Engineer: A lone tryptophan sits in a helix at the binding site of our target, an AraC family transcriptional regulator from Yersinia, or possibly one domain of it. The binder is a nanobody, and both chains are numbered sequentially.

Target: MAAELALSERTFLRHFCAATGQTPKIWLQHERMHKAKALLERDQINIAGIAEYCGFQTIEGFRNAFRQIVGITPAVYRRQFKYN

Starting nanobody: QVQLVESGGGLVQAGGSLRLSCAASGNYSDLHIMGWYRQTPGSQRELVATILSFGGSGAGNTNYVDSVKGRFTISGDNAKNTVYLQMSSLKPEDTAVYYCNLVYRDYSTGRFYEYWGQGTQVTVSS

Backbone model:
């Protein structure tokens, strides 16, 4: 077990990435998308608000990153949870 | 608790191929890293390949140690909670116990967790 309270995300990510060979940039991008997916599954926050909450300066930047990593747009993703 | 079960190891002649599988069970984040490490007696466990997984889409960023690039391919099937290592052009120096590994962050606590399988022997004869 490797339980650790992250006092510094940067320090942890440095060790984590060295051990797994993954880069901090890629990991952090995926963490932002993980947060975005969770928020999209809730029907309380609009997509523009989710983009801002997840640290994106523009909705377009958010849509592009989400589509690249998740494979579909945020709007399509949210609709899947509403009708499924 | 996460459990990892490896399979697919065995004896193969140099130049041959094997496919290792690692099935994960239990509770963990859909964002996680799974990978393969290997160890020979008297040496430290060596990273072989990792894949960053994100949900049911499956495709993720991969990483390989230089000695296996072009010969080994890591892939995942998130629907089955399984990661694979396709090993081709095997060499005697690839002989080792191969361990599956899973690392994820629990966002309710902020803690990171790491799990290892029991290992599967790969033996490459000349």
């Amino acid at each position: 077990m490797a339980a650790e309270l992250a006092l510094s995300e940067r320090t942890f990510l440095r060790h984590f990435c060295a051990a797994t060979g993954q880069t901090p940039k890629i990991w952090l991008q995926h963490e932002r998308m993980h947060k975005a997916k969770a928020l999209l599954e809730r029907d309380q926050i609009n997509i523009a608000g989710i983009a801002e909450y997840c640290g994106f300066q523009t909705i377009e930047g958010f849509r592009n990153a989400f589509r690249q990593i998740v494979g579909i747009t945020p709007a399509v993703y949210r609709r899947q949870f509403k009708y499924n | 608790q996460v459990q990892l079960v490896e399979s697919g190891g065995g004896l193969v002649q140099a130049g041959g191929s094997l496919r290792l599988s690692c099935a994960a069970s239990g509770n963990y984040s859909d964002l996680h890293i799974m990978g393969w490490y290997r160890q020979t007696p008297g040496s430290q466990r060596e990273l072989v390949a990792t894949i960053l997984s994100f949900g049911g889409s499956g495709a993720g960023n991969t990483n390989y140690v230089d000695s296996v690039k072009g010969r080994f391919t890591i892939s995942g099937d998130n629907a089955k909670n399984t990661v694979y290592l396709q090993m081709s052009s095997l060499k005697p120096e690839d002989t080792a116990v191969y361990y599956c590994n899973l690392v994820y962050r629990d966002y309710s606590t902020g803690r990171f967790y790491e799990y290892w399988g029991q290992g599967t022997q790969v033996t490459v004869s000349s």

Analyst: That is the target's Trp27. All structures and changes in binding here are predictions, with nothing measured. Each step is compared with the reference, the best design up to that point.

Engineer: What happens with T50Y and S57R, both in the nanobody's CDR2?

Analyst: The pair is predicted to destabilize the complex severely. Binder Thr50 hydrogen-bonds to the target's Thr20 backbone and Gln22, while Ser57 bonds to the backbone of target Val70. The variant has no reliable pose. Larger side chains may not fit these close polar contacts, but either mutation could be responsible.

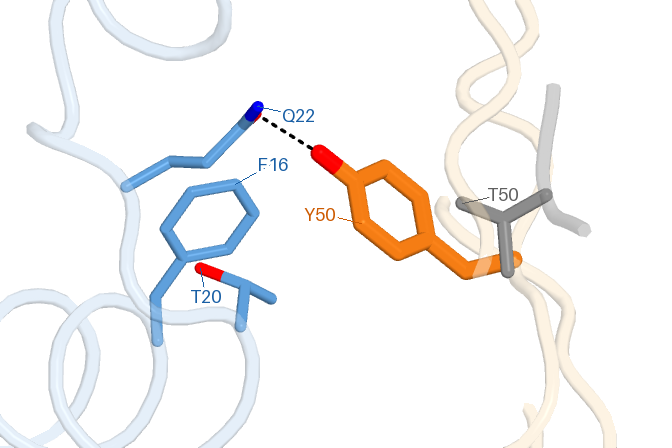
T50Y near target Phe16, Thr20 and Gln22, with the old side chain gray, the new one orange and target residues blue. Throughout, dashed lines are the polar contacts of just the one model drawn; the discussion ignores those that don't recur across predictions.

Engineer: How about R105F with Y107F, in CDR3?

Analyst: They come out far behind in the prediction. Binder Arg105 forms salt bridges with target Glu9 and Glu31, and Tyr107 hydrogen-bonds to that same Glu31. Phenylalanines supply neither charge nor hydroxyl, which may explain why the model cannot place this variant.

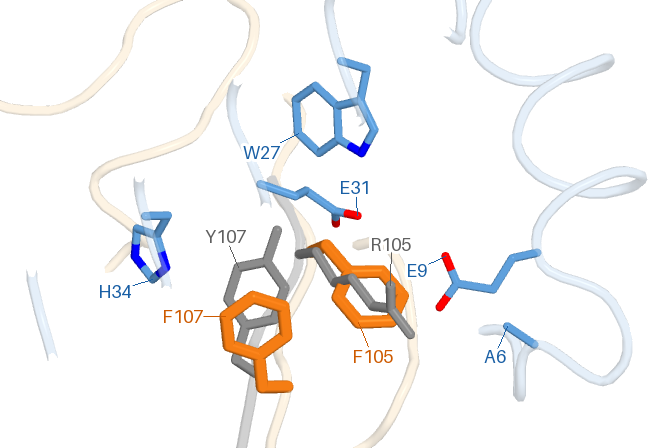
R105F and Y107F laid onto the reference pose, near target Glu9, Trp27, Glu31 and His34.

Engineer: And R105Q with G110P, in the same loop?

Analyst: That ranks far worse, with no trustworthy binding geometry. Glutamine is polar but cannot replace the arginine's salt bridges. Binder Gly110 has no lasting target contact, yet proline could distort the loop, so the cause is ambiguous.

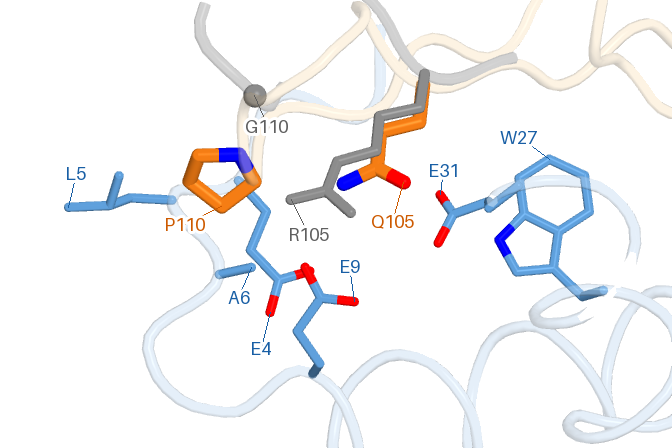
R105Q and G110P laid onto the reference pose, near target Ala6, Glu9 and Glu31.

Engineer: What about F54S in CDR2, together with R105Y?

Analyst: The modelled interaction gets much weaker, and the pose is uncertain. Binder Phe54 lies against target His30, Met33, His34, Lys37 and Ile69. Serine is probably too small to cover that patch, and tyrosine removes the charge at 105 at the same time.

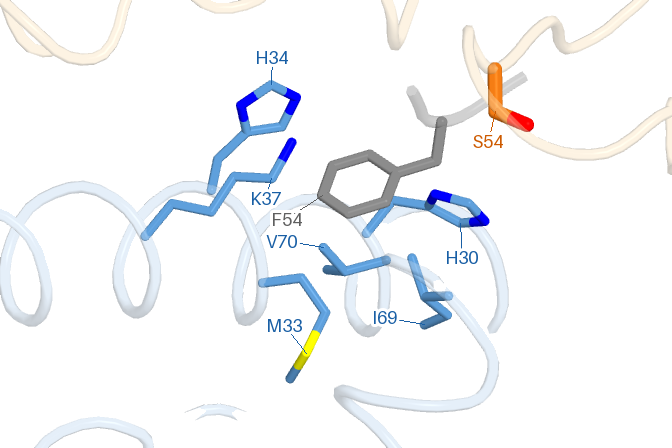
F54S beside target His30, Met33, His34, Lys37 and Ile69.

Engineer: Suppose we take T50L, with V103F in CDR3.

Analyst: It underperforms badly in silico, without settling into a credible pose. Leucine cannot make the threonine's hydrogen bonds, and phenylalanine adds bulk where binder Val103 already meets target Phe16. Crowding at either position is plausible.

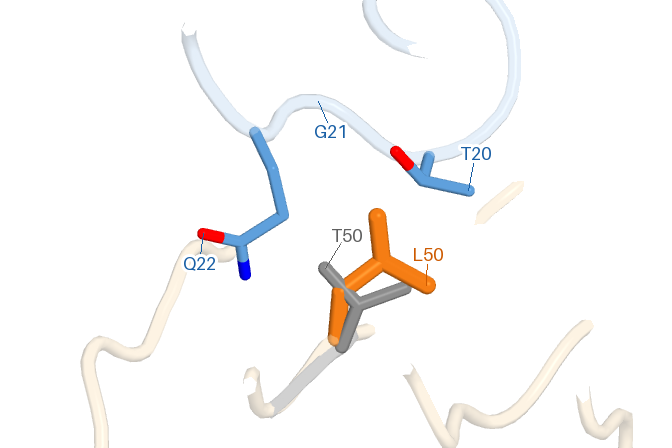
T50L laid onto the reference pose, near target Thr20, Gly21 and Gln22.

Engineer: What does S57T do alone?

Analyst: It ranks about level, so the starting design remains the reference. The serine's hydrogen bond to the target's Val70 backbone goes, and threonine only grazes Ile69, Val70 and Gly71. That bond appears dispensable.

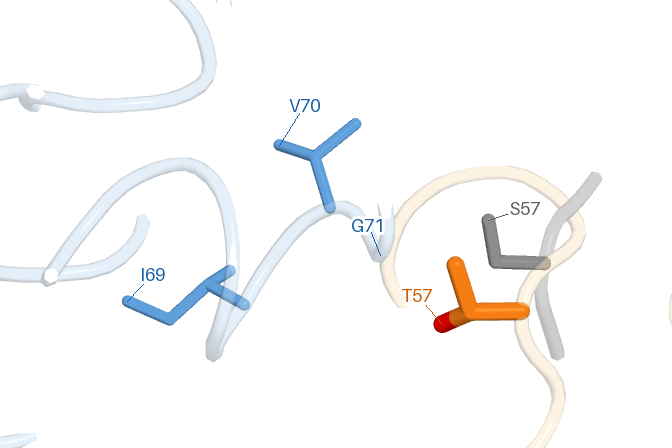
S57T next to target Ile69, Val70 and Gly71.

Engineer: How do I33V in CDR1 and Y113L in CDR3 fare?

Analyst: They come out ahead in the prediction, and both enter the reference. Valine, a carbon smaller, keeps the isoleucine's contacts with target Phe16, Thr20, Gln22 and Trp27. Binder Tyr113 only brushed target Met1 and Ala2, and leucine finds no steady partner. These contacts don't explain the gain or assign it to either mutation.

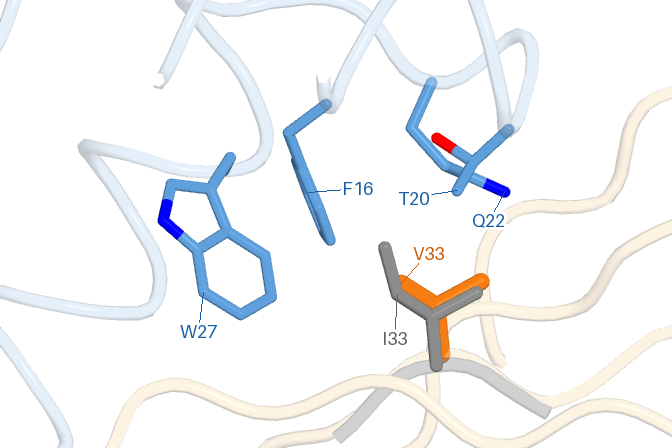
I33V among target Phe16, Thr20, Gln22 and Trp27.

Engineer: What if the next mutation is F54Y?

Analyst: It is predicted to destabilize the complex. Tyrosine gains hydrogen bonds to the target backbone at Met33 and His34 and reaches Val70, but no longer packs against His30 or Met33. I infer that the patch prefers a nonpolar side chain, since a hydroxyl must shed water to enter it.

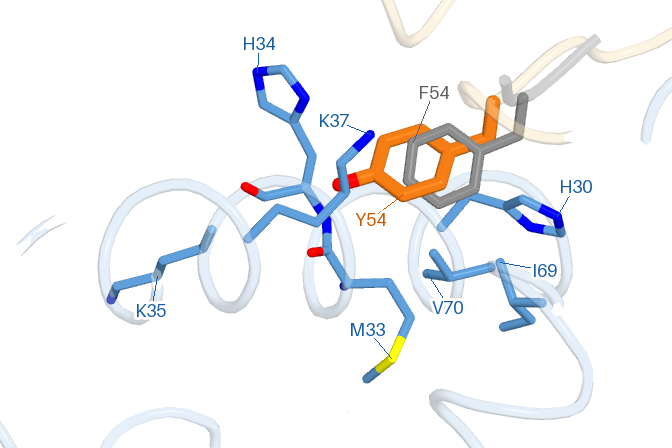
F54Y with target His30, Met33, His34, Lys37, Ile69 and Val70.

Engineer: And T50F combined with R105P?

Analyst: That falls far behind in the prediction, with no dependable pose. Phenylalanine puts a ring where a small hydroxyl-bearing side chain met target Thr20. Proline removes the salt bridges at binder position 105 and constrains CDR3. Either might suffice.

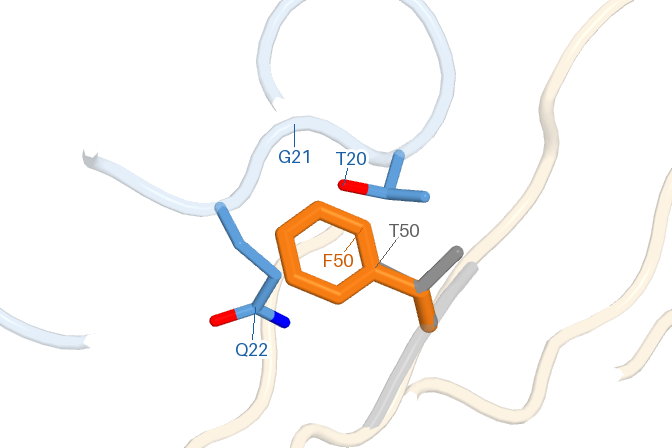
T50F laid onto the reference pose, near target Thr20, Gly21 and Gln22.

Engineer: What comes of T50S?

Analyst: The modelled interaction gets stronger, and this becomes the reference. The pose shifts, with serine touching target Ala19 and hydrogen-bonding to its backbone, in place of the bonds to Thr20 and Gln22. Binder Tyr37 switches its hydrogen bond from target Ala19 to His15. Binder Leu47 gains target Ala19 and Leu52 gains Phe16, while Val33 leaves target Gln22 and Trp27. Dropping a methyl group seems to let the nanobody seat differently.

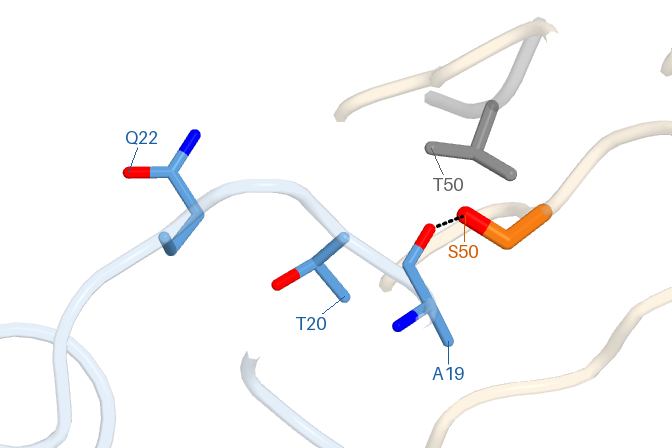
T50S beside target Ala19, Thr20 and Gln22.

Engineer: Does E114M in CDR3 change anything?

Analyst: The ranking is essentially unchanged, so it is not kept. Both side chains rest on target Leu5 and Leu7, and the backbone bond to Leu5 persists. Methionine also reaches target His15, and binder Trp116 gains a backbone bond to target Ala3, without evident benefit.

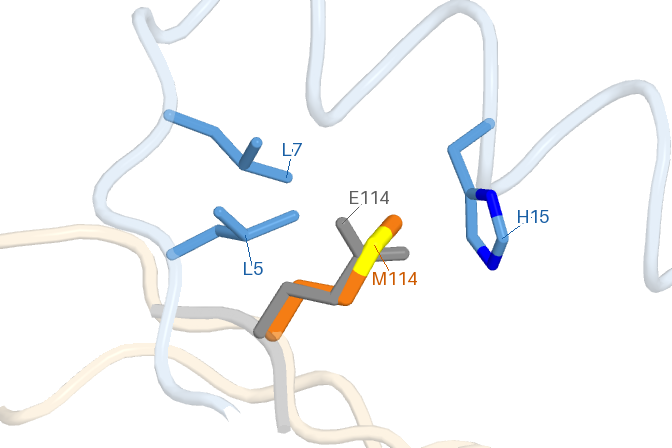
E114M against target Leu5, Leu7 and His15.

Engineer: What about S50N and L52Y, both in CDR2?

Analyst: They underperform by a wide margin in silico. Asparagine still touches target Ala19 but loses the backbone hydrogen bond. Tyrosine keeps the leucine's contacts with target Phe16 and His30, adds Thr20 and hydrogen-bonds to His30. However, binder Val33 loses target Phe16 and Thr20, and Leu47 loses Ala19. Despite some new contacts nearby, the combined bulk probably disturbs the fit.

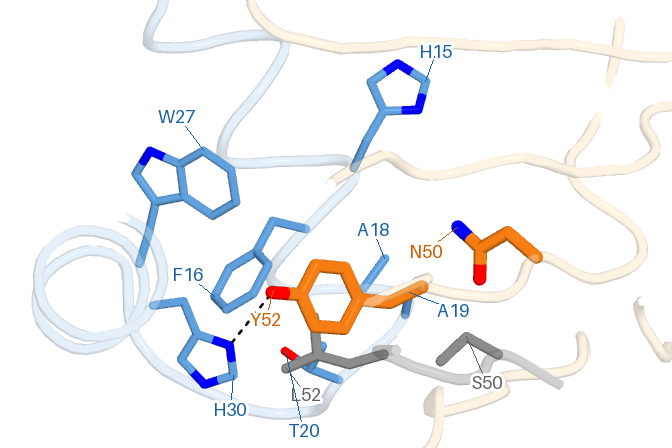
S50N and L52Y near target Phe16, Ala19, Thr20 and His30.

Engineer: And L113F?

Analyst: It comes out about even in the prediction, and leucine stays. In the current pose binder Leu113 lies against target Glu4 and Ala6, as does phenylalanine, while binder Glu114 loses its packing against target Leu5. The ring seems to offer nothing extra.

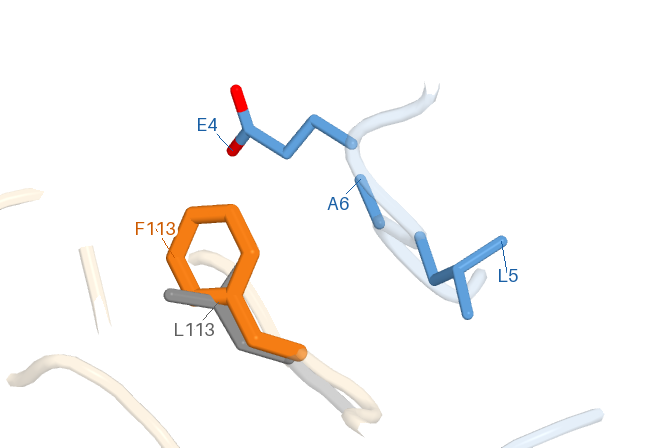
L113F alongside target Glu4, Leu5 and Ala6.

Engineer: How does F54M do with E114M?

Analyst: The pair is predicted to stabilize the complex, and both are carried forward. Binder Met54 keeps target His30, Met33, His34, Lys37 and Ile69, gives up Val70, and adds a hydrogen bond from its backbone to Lys37. Met114 again adds target His15. Since E114M alone was neutral on this reference, F54M is the likelier contributor, though the two may cooperate. A flexible nonpolar chain may follow this surface better than a ring.

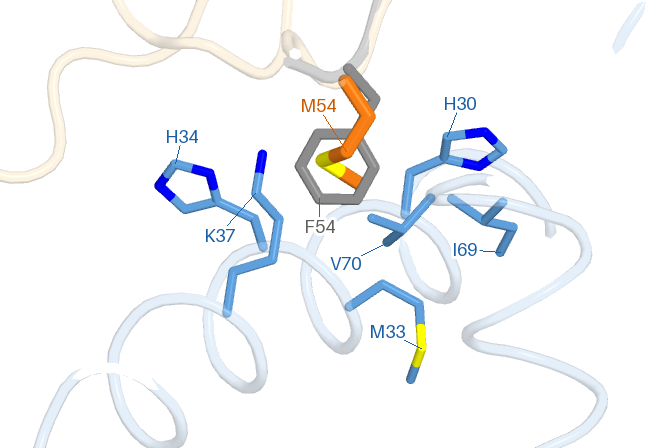
F54M among target His30, Met33, His34, Lys37 and Ile69.

Engineer: What is the result of S50R?

Analyst: It ranks far worse, and no convincing pose emerges. Serine sits right against the backbone of target Ala19, where a long, charged arginine probably has no room. This single mutation supports the size limit suggested by the earlier pairs.

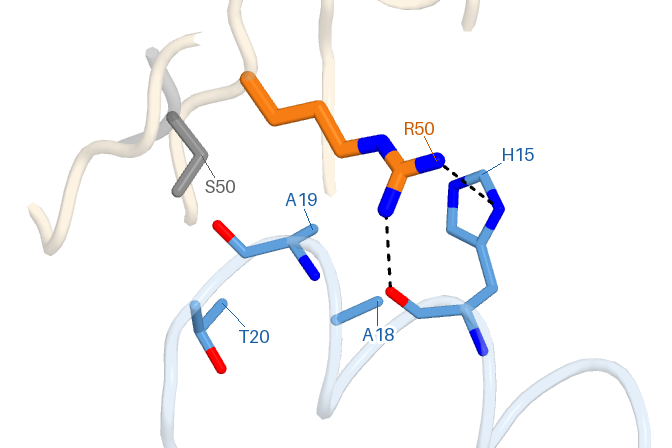
S50R near target His15, Ala18, Ala19 and Thr20.

Engineer: And M54Y, with Y104F in CDR3?

Analyst: The modelled interaction gets weaker. Binder Tyr54 hydrogen-bonds to target His30 and keeps Ile69, but loses Met33, His34 and Lys37. Either ring at binder position 104 only skims target Phe12. The lost packing is the likelier cause, consistent with F54Y, although Y104F is not tested alone.

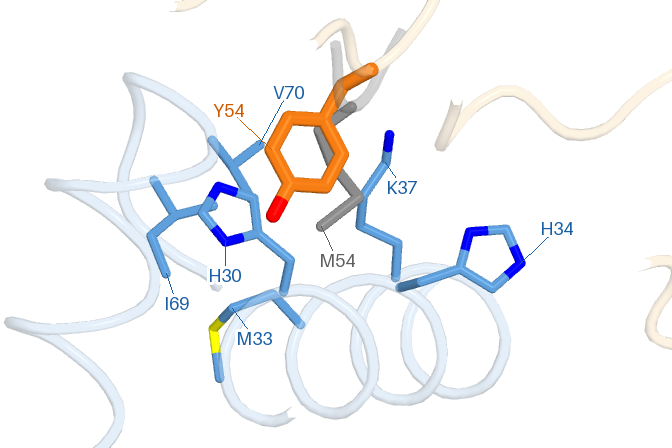
M54Y with target His30, Met33, His34, Lys37 and Ile69.

Engineer: Which design is best overall?

Analyst: The one carrying I33V, T50S, F54M, Y113L and E114M. It ranks far better than the start, and its interface is predicted with confidence.

Final nanobody: QVQLVESGGGLVQAGGSLRLSCAASGNYSDLHVMGWYRQTPGSQRELVASILSMGGSGAGNTNYVDSVKGRFTISGDNAKNTVYLQMSSLKPEDTAVYYCNLVYRDYSTGRFLMYWGQGTQVTVSS

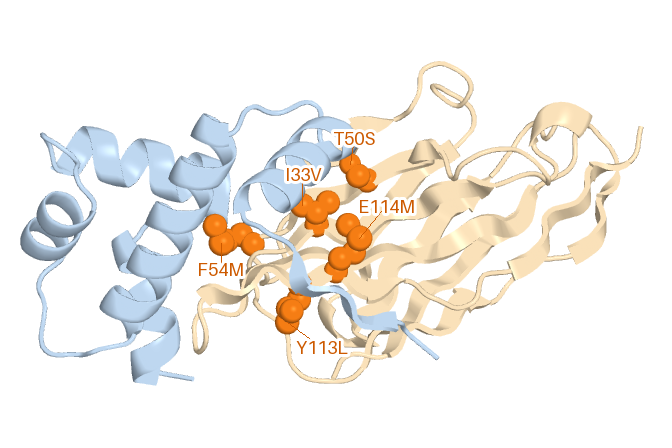
The final complex, with the target pale blue, the binder pale orange and the side chains that differ from the start as orange spheres.

Engineer: So what does this target want from a binder?

Analyst: The predictions favor a small hydroxyl at binder position 50, ideally serine, facing the backbone of target Ala19. At 54 they favor a sizeable nonpolar side chain, with methionine doing best on the patch from target His30 to Lys37 and Ile69. Binder Val33 and Leu52 cover target Phe16, and Leu31 lies against Trp27.

They also favor keeping binder Arg105 and Tyr107 at target Glu31, although neither is mutated alone. Binder Asp30 pairs with target Lys37, and Arg111 with Glu4. Binder Phe112, Met114 and Trp116 form backbone bonds along the target strand from Ala3 to Leu7, with some side-chain freedom at 113 and 114.

The things to avoid are anything larger than threonine at 50, tyrosine at 54 and, more tentatively, losing the positive charge at 105. In these models, an added hydrogen bond does not seem to make up for lost packing.